Mutating a minibinder against an SseB family protein

The surface this binder covers runs from a group of helices across neighboring strands and loops, mixing hydrophobic patches with polar and charged side chains. It belongs to the target, an SseB family protein from Eubacteriales, whose sequence here may represent a single domain.

Target sequence: MKMKEDENRRLNQALEDAVQGLQKAPTQEQLAHTLTVVRRVMQAGGQWIAAVETTPGASAALRPKIVQTADGGRWWYAFTSFDEQMKSPDAVKSTFWADINSLFDAALAAEEIQGIILNPWHCTLQLDKTLIRIIKP

Starting binder, 70 residues: SDNLLERYFLQKKAAARARRKLARGEAPPPDDLEAYALLDYLKRIVQGMMSFRIVDEDGNVIPNHGWANQ

A model of the two together, with the target as the first chain:
């Protein structure tokens, strides 16, 4: 567990660095590079912190939390680190580490969302289902 | 390959072929036309990332501090 946590932090740090590069130079080339980094982190077994809602009295009924964008879009959201989670303007009370590959599979099966917003408050990457399908081989 | 940047450059070449055929009033091959549409989609994605807004349950915009234009 400690070894996986250290490797997961290193993988997600490389992804955060790629997103910061994209933020500074928002080009199709930097996006393609960033998506390559997401694929490598996913294939290495990387994890993100997924935000969920708990239903009182039903522990098996974890539902991913949804945020809206101004255009009316609905998105799951996740964090590369606790530092990113703590940037939230309101408390995110229920979270767990989810394998990125499993999270992507779940997101592709969920009809109510357009995709996943990673790090919605700072180091942000919007991954709609088209991009998720491109990332997954 | 696992390198999406290399794949992007191949799609860019295919899209350029499609653009030239369309400018001549010709039908491009379906794969070249699909590459043209994909690159247009990626351009819109980059533009959207620069301008997206998350809202609370009342519809009020919640600030994001990472993207310079938000």
């Amino acid at each position: 567990m400690k070894m996986k946590e250290d490797e997961n932090r290193r993988l997600n740090q490389a992804l955060e660095d790629a997103v910061q590069g994209l933020q500074k130079a928002p080009t199709q080339e930097q996006l393609a590079h960033t998506l390559t980094v997401v694929r490598r982190v996913m294939q290495a077994g990387g994890q993100w912190i997924a935000a969920v809602e708990t239903t009182p009295g039903a522990s098996a009924a974890l539902r991913p939390k949804i945020v809206q964008t101004a255009d009316g879009g609905r998105w799951w959201y996740a964090f590369t680190s606790f530092d990113e989670q703590m940037k939230s303007p309101d408390a995110v009370k229920s979270t767990f580490w989810a394998d990125i590959n499993s999270l992507f599979d779940a997101a592709l099966a969920a009809e109510e969302i357009q995709g996943i917003i990673l790090n919605p408050w700072h180091c942000t990457l919007q991954l709609d289902k088209t991009l998720i399908r491109i990332i997954k081989p | 390959s696992d390198n999406l940047l290399e794949r992007y450059f191949l799609q860019k070449k295919a899209a350029a072929r499609a653009r030239r055929k369309l400018a001549r009033g010709e039908a491009p091959p379906p794969d070249d036309l699909e590459a043209y549409a994909l690159l247009d989609y990626l351009k819109r994605i980059v533009q959207g990332m620069m301008s997206f807004r998350i809202v609370d349950e009342d519809g009020n915009v919640i600030p994001n501090h990472g993207w310079a234009n938000q």

All structures and outcomes below are computed predictions, and none has been checked by experiment. Each variant is built on and compared with the template, meaning the best design so far. Mutations are always in the binder, and target residues are marked as such.

1. Does Val46→Trp, in the binder's second helix where valine rests against target Pro26, Thr27 and Leu31, do anything to binding at all? Yes, it greatly weakens predicted binding, and the template stays. Tryptophan reaches target Leu22 and hydrogen-bonds to the backbone of target Pro26, but both it and binder Ile45 lose target Leu31. The ring is probably too bulky to sit where valine does.

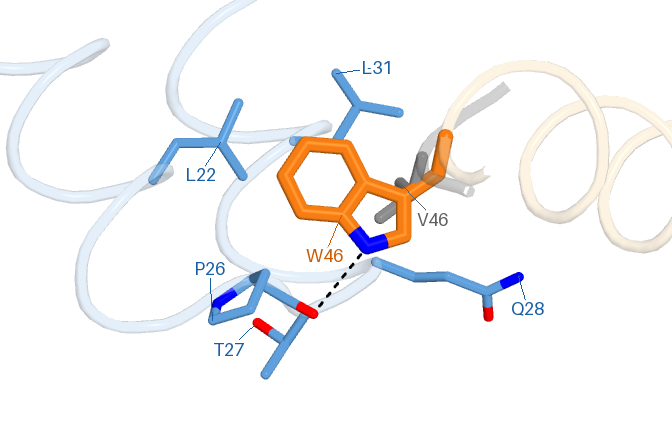
Val46→Trp beside target Leu22, Pro26, Thr27 and Leu31, with the old side chain gray, the new one orange and target residues blue. Here and below, any dashes link polar atoms that lie close in one sampled model; only those that persist from model to model count as bonds in the text.

2. Does Val46→Asn, at the same contact with target Pro26, Thr27 and Leu31, reduce binding? Yes, predicted binding drops sharply. Asparagine hydrogen-bonds to the backbone of target Pro26 and Thr27, while binder Met49 loses target Leu31. The new bonds may not repay the cost of stripping water from an amide, so this site seems to suit a side chain both compact and nonpolar.

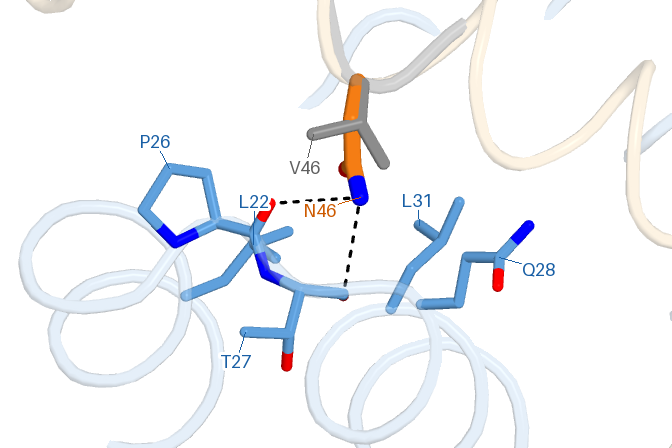
Val46→Asn with target Pro26, Thr27 and Leu31.

3. Is binding impaired by Lys12→Tyr, which replaces a first-helix lysine salt-bridged to target Glu29? Yes, it is predicted to be impaired. Tyrosine finds no lasting partner on the target, and losing the charge pair is the likely cost.

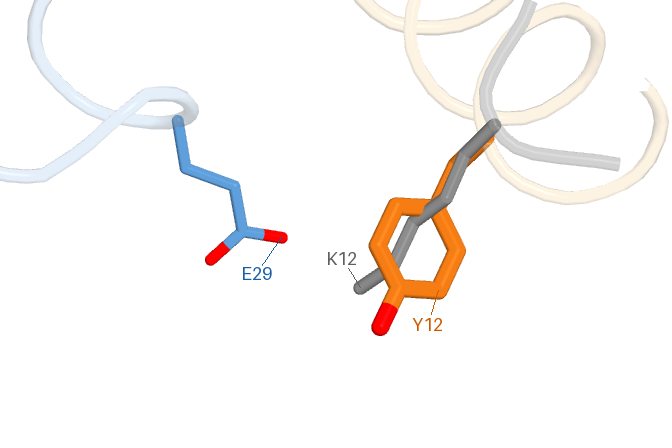
Lys12→Tyr with target Glu29.

4. Tyr8, in the first helix, hydrogen-bonds to target Gln28 and lies against target Gln28, Glu29 and Ala32. Is the Tyr8→Phe variant at least as good as the template? Yes, it roughly matches it in predicted binding, though it is not carried forward. Phenylalanine keeps the same packing, suggesting that the hydroxyl adds little here.

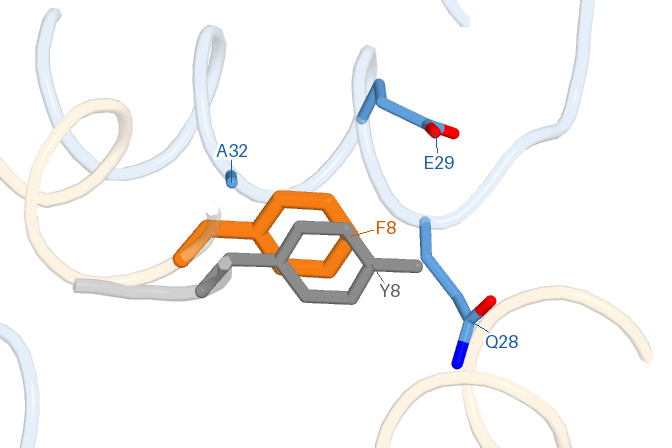
Tyr8→Phe with target Gln28, Glu29 and Ala32.

5. At the binder's N-terminus, Ser1 and Asp2 graze the area around target Arg39, while Leu4 sits against target Leu35, Arg39 and Ile134. Does Ser1→Val/Asp2→Glu/Leu4→Phe affect binding? Yes, the prediction is weaker binding. Val1 meets target Arg39 and Gln43, Glu2 makes a backbone hydrogen bond with target Arg39, and Phe4 adds packing on target Ala32, Thr36 and Ile135. Farther off, binder Asn64 and His65 lose target Trp121. The binder may be shifting, but no single mutation can be blamed.

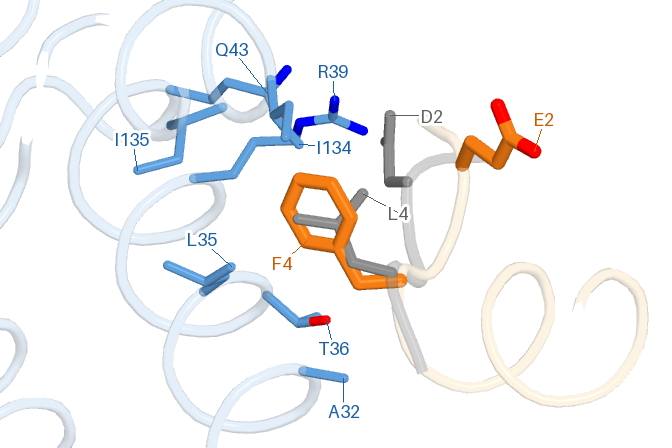
Leu4→Phe and Asp2→Glu with target Leu35, Thr36, Arg39 and Ile134.

6. Does Phe9→Glu, which removes a first-helix ring lying against target Glu29, reduce binding? No, predicted binding holds, and the template is unchanged. The new glutamate sits near the like charge of target Glu29, perhaps tolerated because water screens the repulsion.

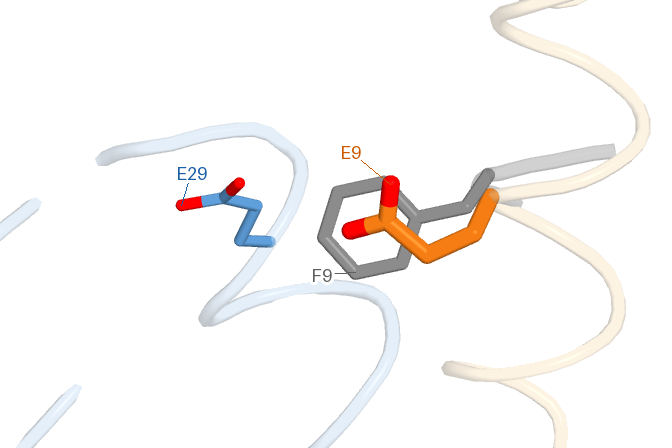
Phe9→Glu with target Glu29.

7. Loop residue Asn3 brushes target Thr36 and Arg39. In the second helix, Tyr41 hydrogen-bonds to target Asp128 and contacts target Thr130 and Leu131, while Gly48 hardly reaches target Gln126. Is binding impaired by Asn3→Asp/Tyr41→Ala/Gly48→Arg? Not at all; predicted binding is enhanced, and this becomes the template. Asp3 stays peripheral and Ala41 has no stable contact, but Arg48 lies along target Gln126 and forms a salt bridge with target Asp128. That pairing plausibly helps, although the mutations are not tested separately.

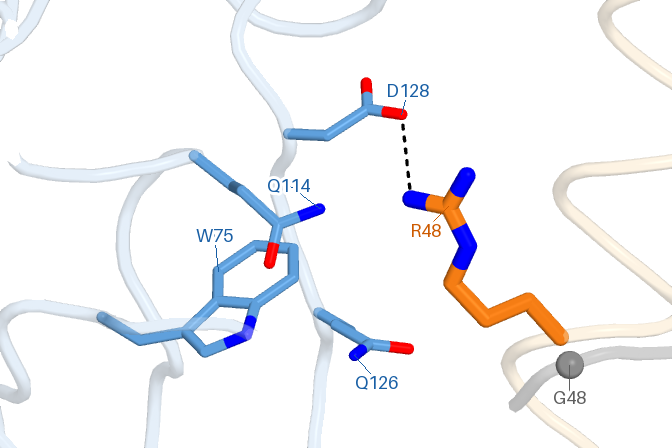
Gly48→Arg with target Gln126 and Asp128.

8. Leu38, in the second helix, only skims target Ile134. Does the Leu38→Phe variant clear the bar set by the template? Yes, it surpasses it in predicted binding and takes its place. The ring settles against target Ile134, binder Leu42 gains target Leu31, and binder Tyr8 switches its hydrogen bond from target Gln28 to Glu29. The larger side chain probably fills space that leucine leaves open.

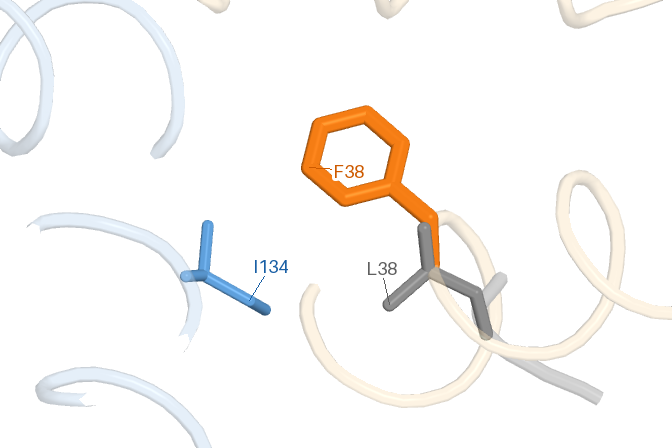
Leu38→Phe with target Ile134.

9. Tyr8 now leans on target Gln28 and Glu29, hydrogen-bonding to the latter. Does Tyr8→Gln make any difference? Yes, it weakens computed binding. Glutamine touches target Glu29 and Ala32 but gives up the hydrogen bond and the contact with target Gln28, and a regained salt bridge from binder Lys12 to target Glu29 does not compensate. Given the earlier tolerance of phenylalanine, the aromatic ring appears to be what matters.

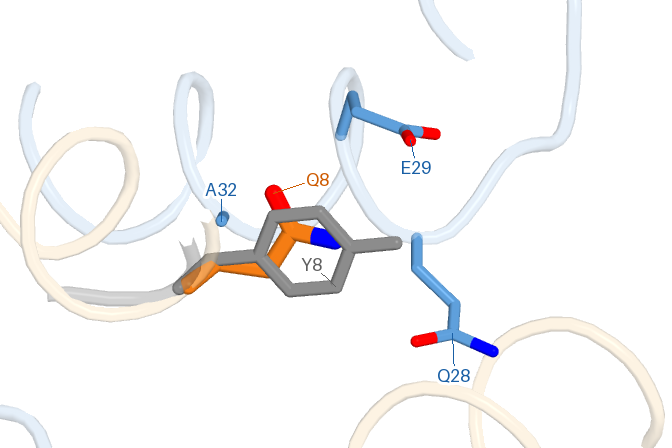
Tyr8→Gln with target Gln28, Glu29 and Ala32.

10. Asp2 forms a salt bridge with target Arg40, Tyr8 hydrogen-bonds to target Glu29, and loop residue Arg53 pairs its backbone with that of target Ala70. Does Asp2→Glu/Tyr8→Phe/Arg53→Glu reduce binding? Yes, it is predicted to. The backbone pairing and ring packing survive, but the salt bridge and the hydroxyl's bond disappear. Either loss, or the charge reversal at position 53, could contribute; Tyr8→Phe alone is neutral, but on an earlier template.

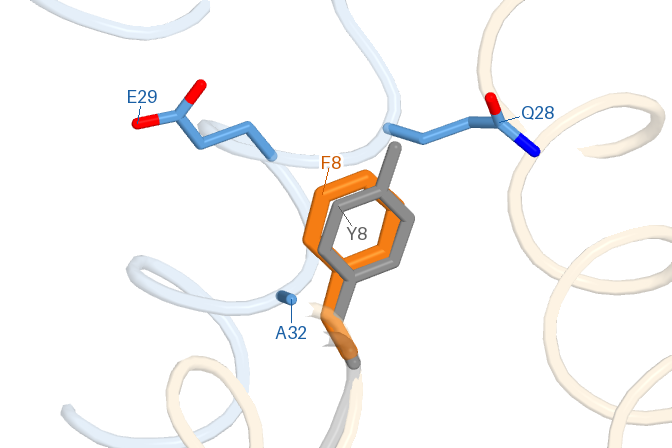
Tyr8→Phe with target Gln28, Glu29 and Ala32.

11. Asn64, in the binder's long C-terminal loop, hydrogen-bonds to target Thr124 and the backbone of target Pro120. Is binding impaired by Asn64→His? No, modelled binding is preserved, and the template stays. Histidine lies against target Trp121 instead, which may offset the lost bonds.

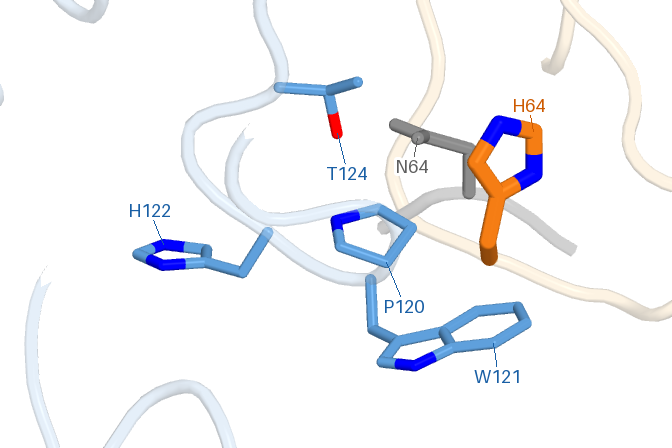
Asn64→His with target Pro120, Trp121 and Thr124.

12. Does Asn64→Tyr, replacing the same links to target Pro120 and Thr124, keep the binder up to the template's standard? Yes, predicted binding is about equal, so asparagine remains. Tyrosine rests on target Trp121 and hydrogen-bonds to its backbone. This position apparently has several comparable ways to meet the target.

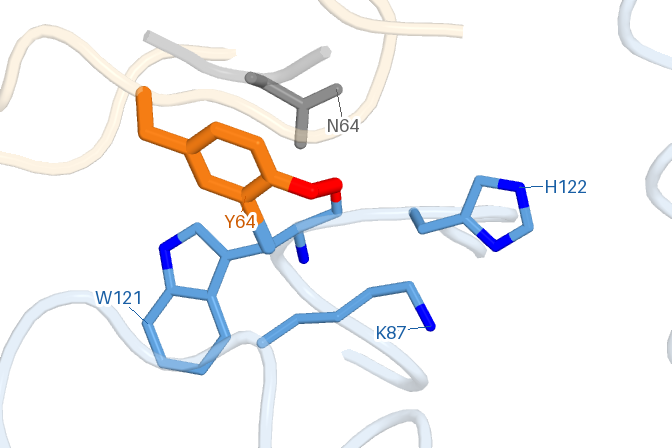
Asn64→Tyr with target Lys87, Trp121 and His122, the old binder laid onto the new pose.

13. Does Asp3→Ser, at a loop position only glancing target Thr36, Arg39 and Arg40, do anything to binding? Not really; it is predicted to be neutral and is not kept. Serine stays just as loosely associated with those residues, which probably explains why the charge is dispensable.

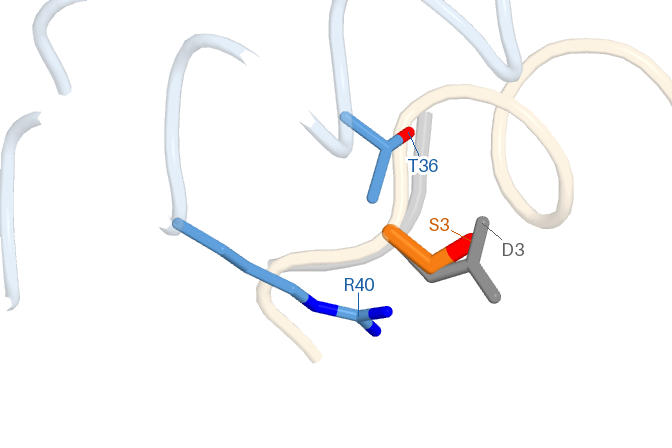
Asp3→Ser with target Thr36 and Arg40.

14. Asp2 pairs with target Arg40, loop residue Val55 sits against target Gln68 and Ala70, and the binder's terminal Gln70 has no settled partner. Does Asp2→Tyr/Val55→Gln/Gln70→Tyr reduce binding? Yes, expected binding falls. Tyr70 gains target Gln23 and Lys24, but Tyr2 cannot form the salt bridge. Gln55 keeps the backbone bond to target Gln68 while its packing moves to target Thr69 and Ala70. The missing charge pair is a plausible cause, though its effect is not isolated.

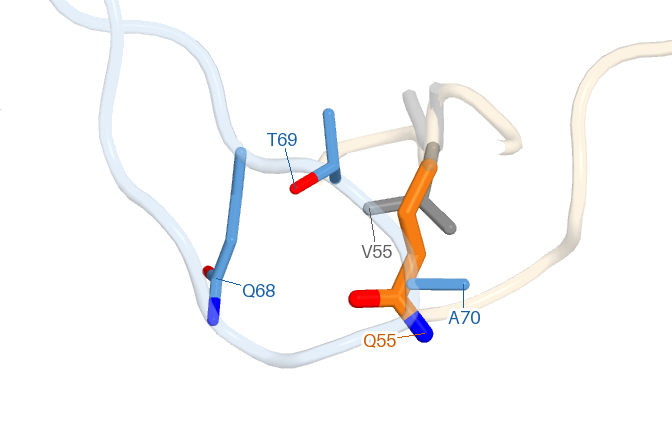
Val55→Gln with target Gln68, Thr69 and Ala70.

15. Asp3 lightly touches target Thr36, Arg39 and Arg40, Ala41 grazes target Thr130 and Ile134, and Asn64 bonds to target Pro120 and Thr124. Is binding impaired by Asp3→Thr/Ala41→Gly/Asn64→Tyr? Yes, severely, according to the prediction. Thr3 meets target Thr36 and Tyr64 lies against target Pro120 and Trp121, but binder Asp2 loses its salt bridge and binder His65 its backbone bond to target Trp121. Since Asn64→Tyr alone is neutral, suspicion falls on the other mutations or the combination. Glycine, which tends to destabilize helices, is a reasonable suspect.

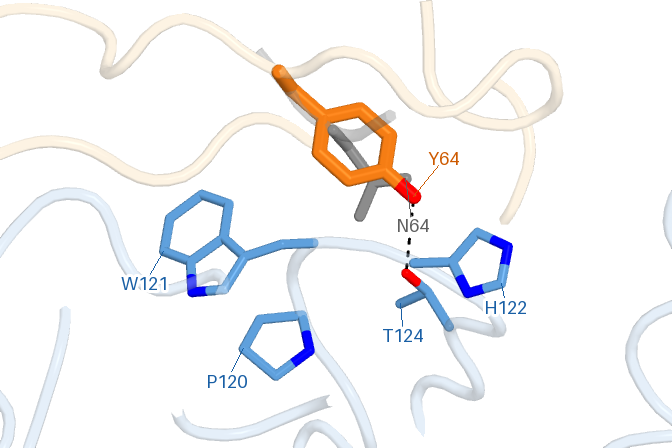
Asn64→Tyr with target Pro120, Trp121 and Thr124.

16. Ile45, in the second helix, contacts target Leu31 and Leu131. Is the Ile45→Ala variant at least as good as the template? Yes, it exceeds it in predicted binding and is carried forward. Alanine retains only target Leu131, and binder Asn64 loses its hydrogen bonds, so the contacts do not explain the gain. Relief of crowding or alanine's preference for helices might contribute.

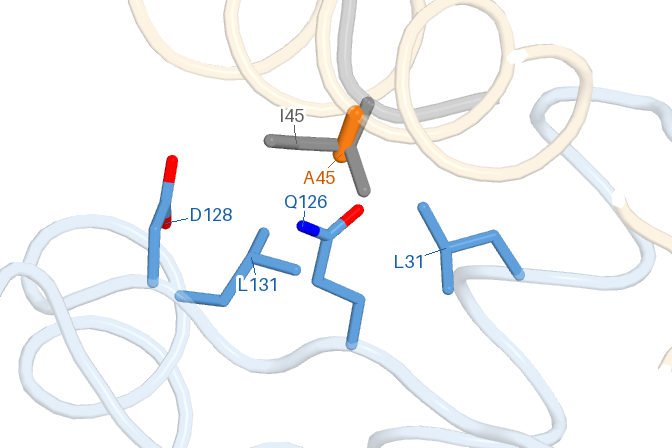
Ile45→Ala with target Leu31 and Leu131.

The best design overall carries Asn3→Asp/Leu38→Phe/Tyr41→Ala/Ile45→Ala/Gly48→Arg, from variants 7, 8 and 16. It is predicted to bind far better than the starting binder, and its interface is modelled with confidence.

Final sequence: SDDLLERYFLQKKAAARARRKLARGEAPPPDDLEAYAFLDALKRAVQRMMSFRIVDEDGNVIPNHGWANQ

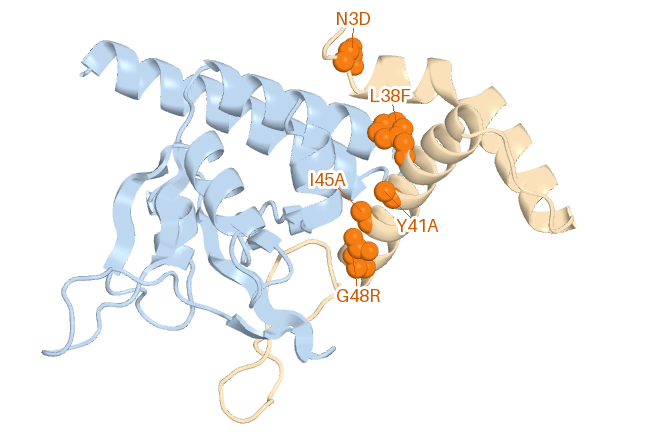
The whole final complex, with the target pale blue, the binder pale orange and side chains that differ from the start as orange spheres.

What does this target want from a binder? Along its helices, the predictions favor nonpolar side chains sized to the site: compact valine at binder position 46 against target Pro26 and Leu31, phenylalanine at 38 against target Ile134, and alanine at 45 beside target Leu131. They also favor an aromatic ring at binder position 8, over target Gln28 and Glu29.

Complementary charges appear useful at binder Arg48, facing target Asp128, and binder Asp2, facing target Arg40, although both are changed only alongside other mutations. Lysine is preferred to tyrosine at position 12, even though its salt bridge is absent from the final model. In that model, binder Leu4, Leu5, Met49, Phe52, Ile54 and Trp67 supply further packing, and the long loop is held by backbone bonds from binder Arg53, Val55 and His65 to target Ala70, Gln68 and Trp121.

Binder positions 3, 9 and 64 tolerate the single mutations tried. The predictions argue against a bulky or polar residue at 46, against losing the ring at 8 and, more tentatively, against glycine at 41.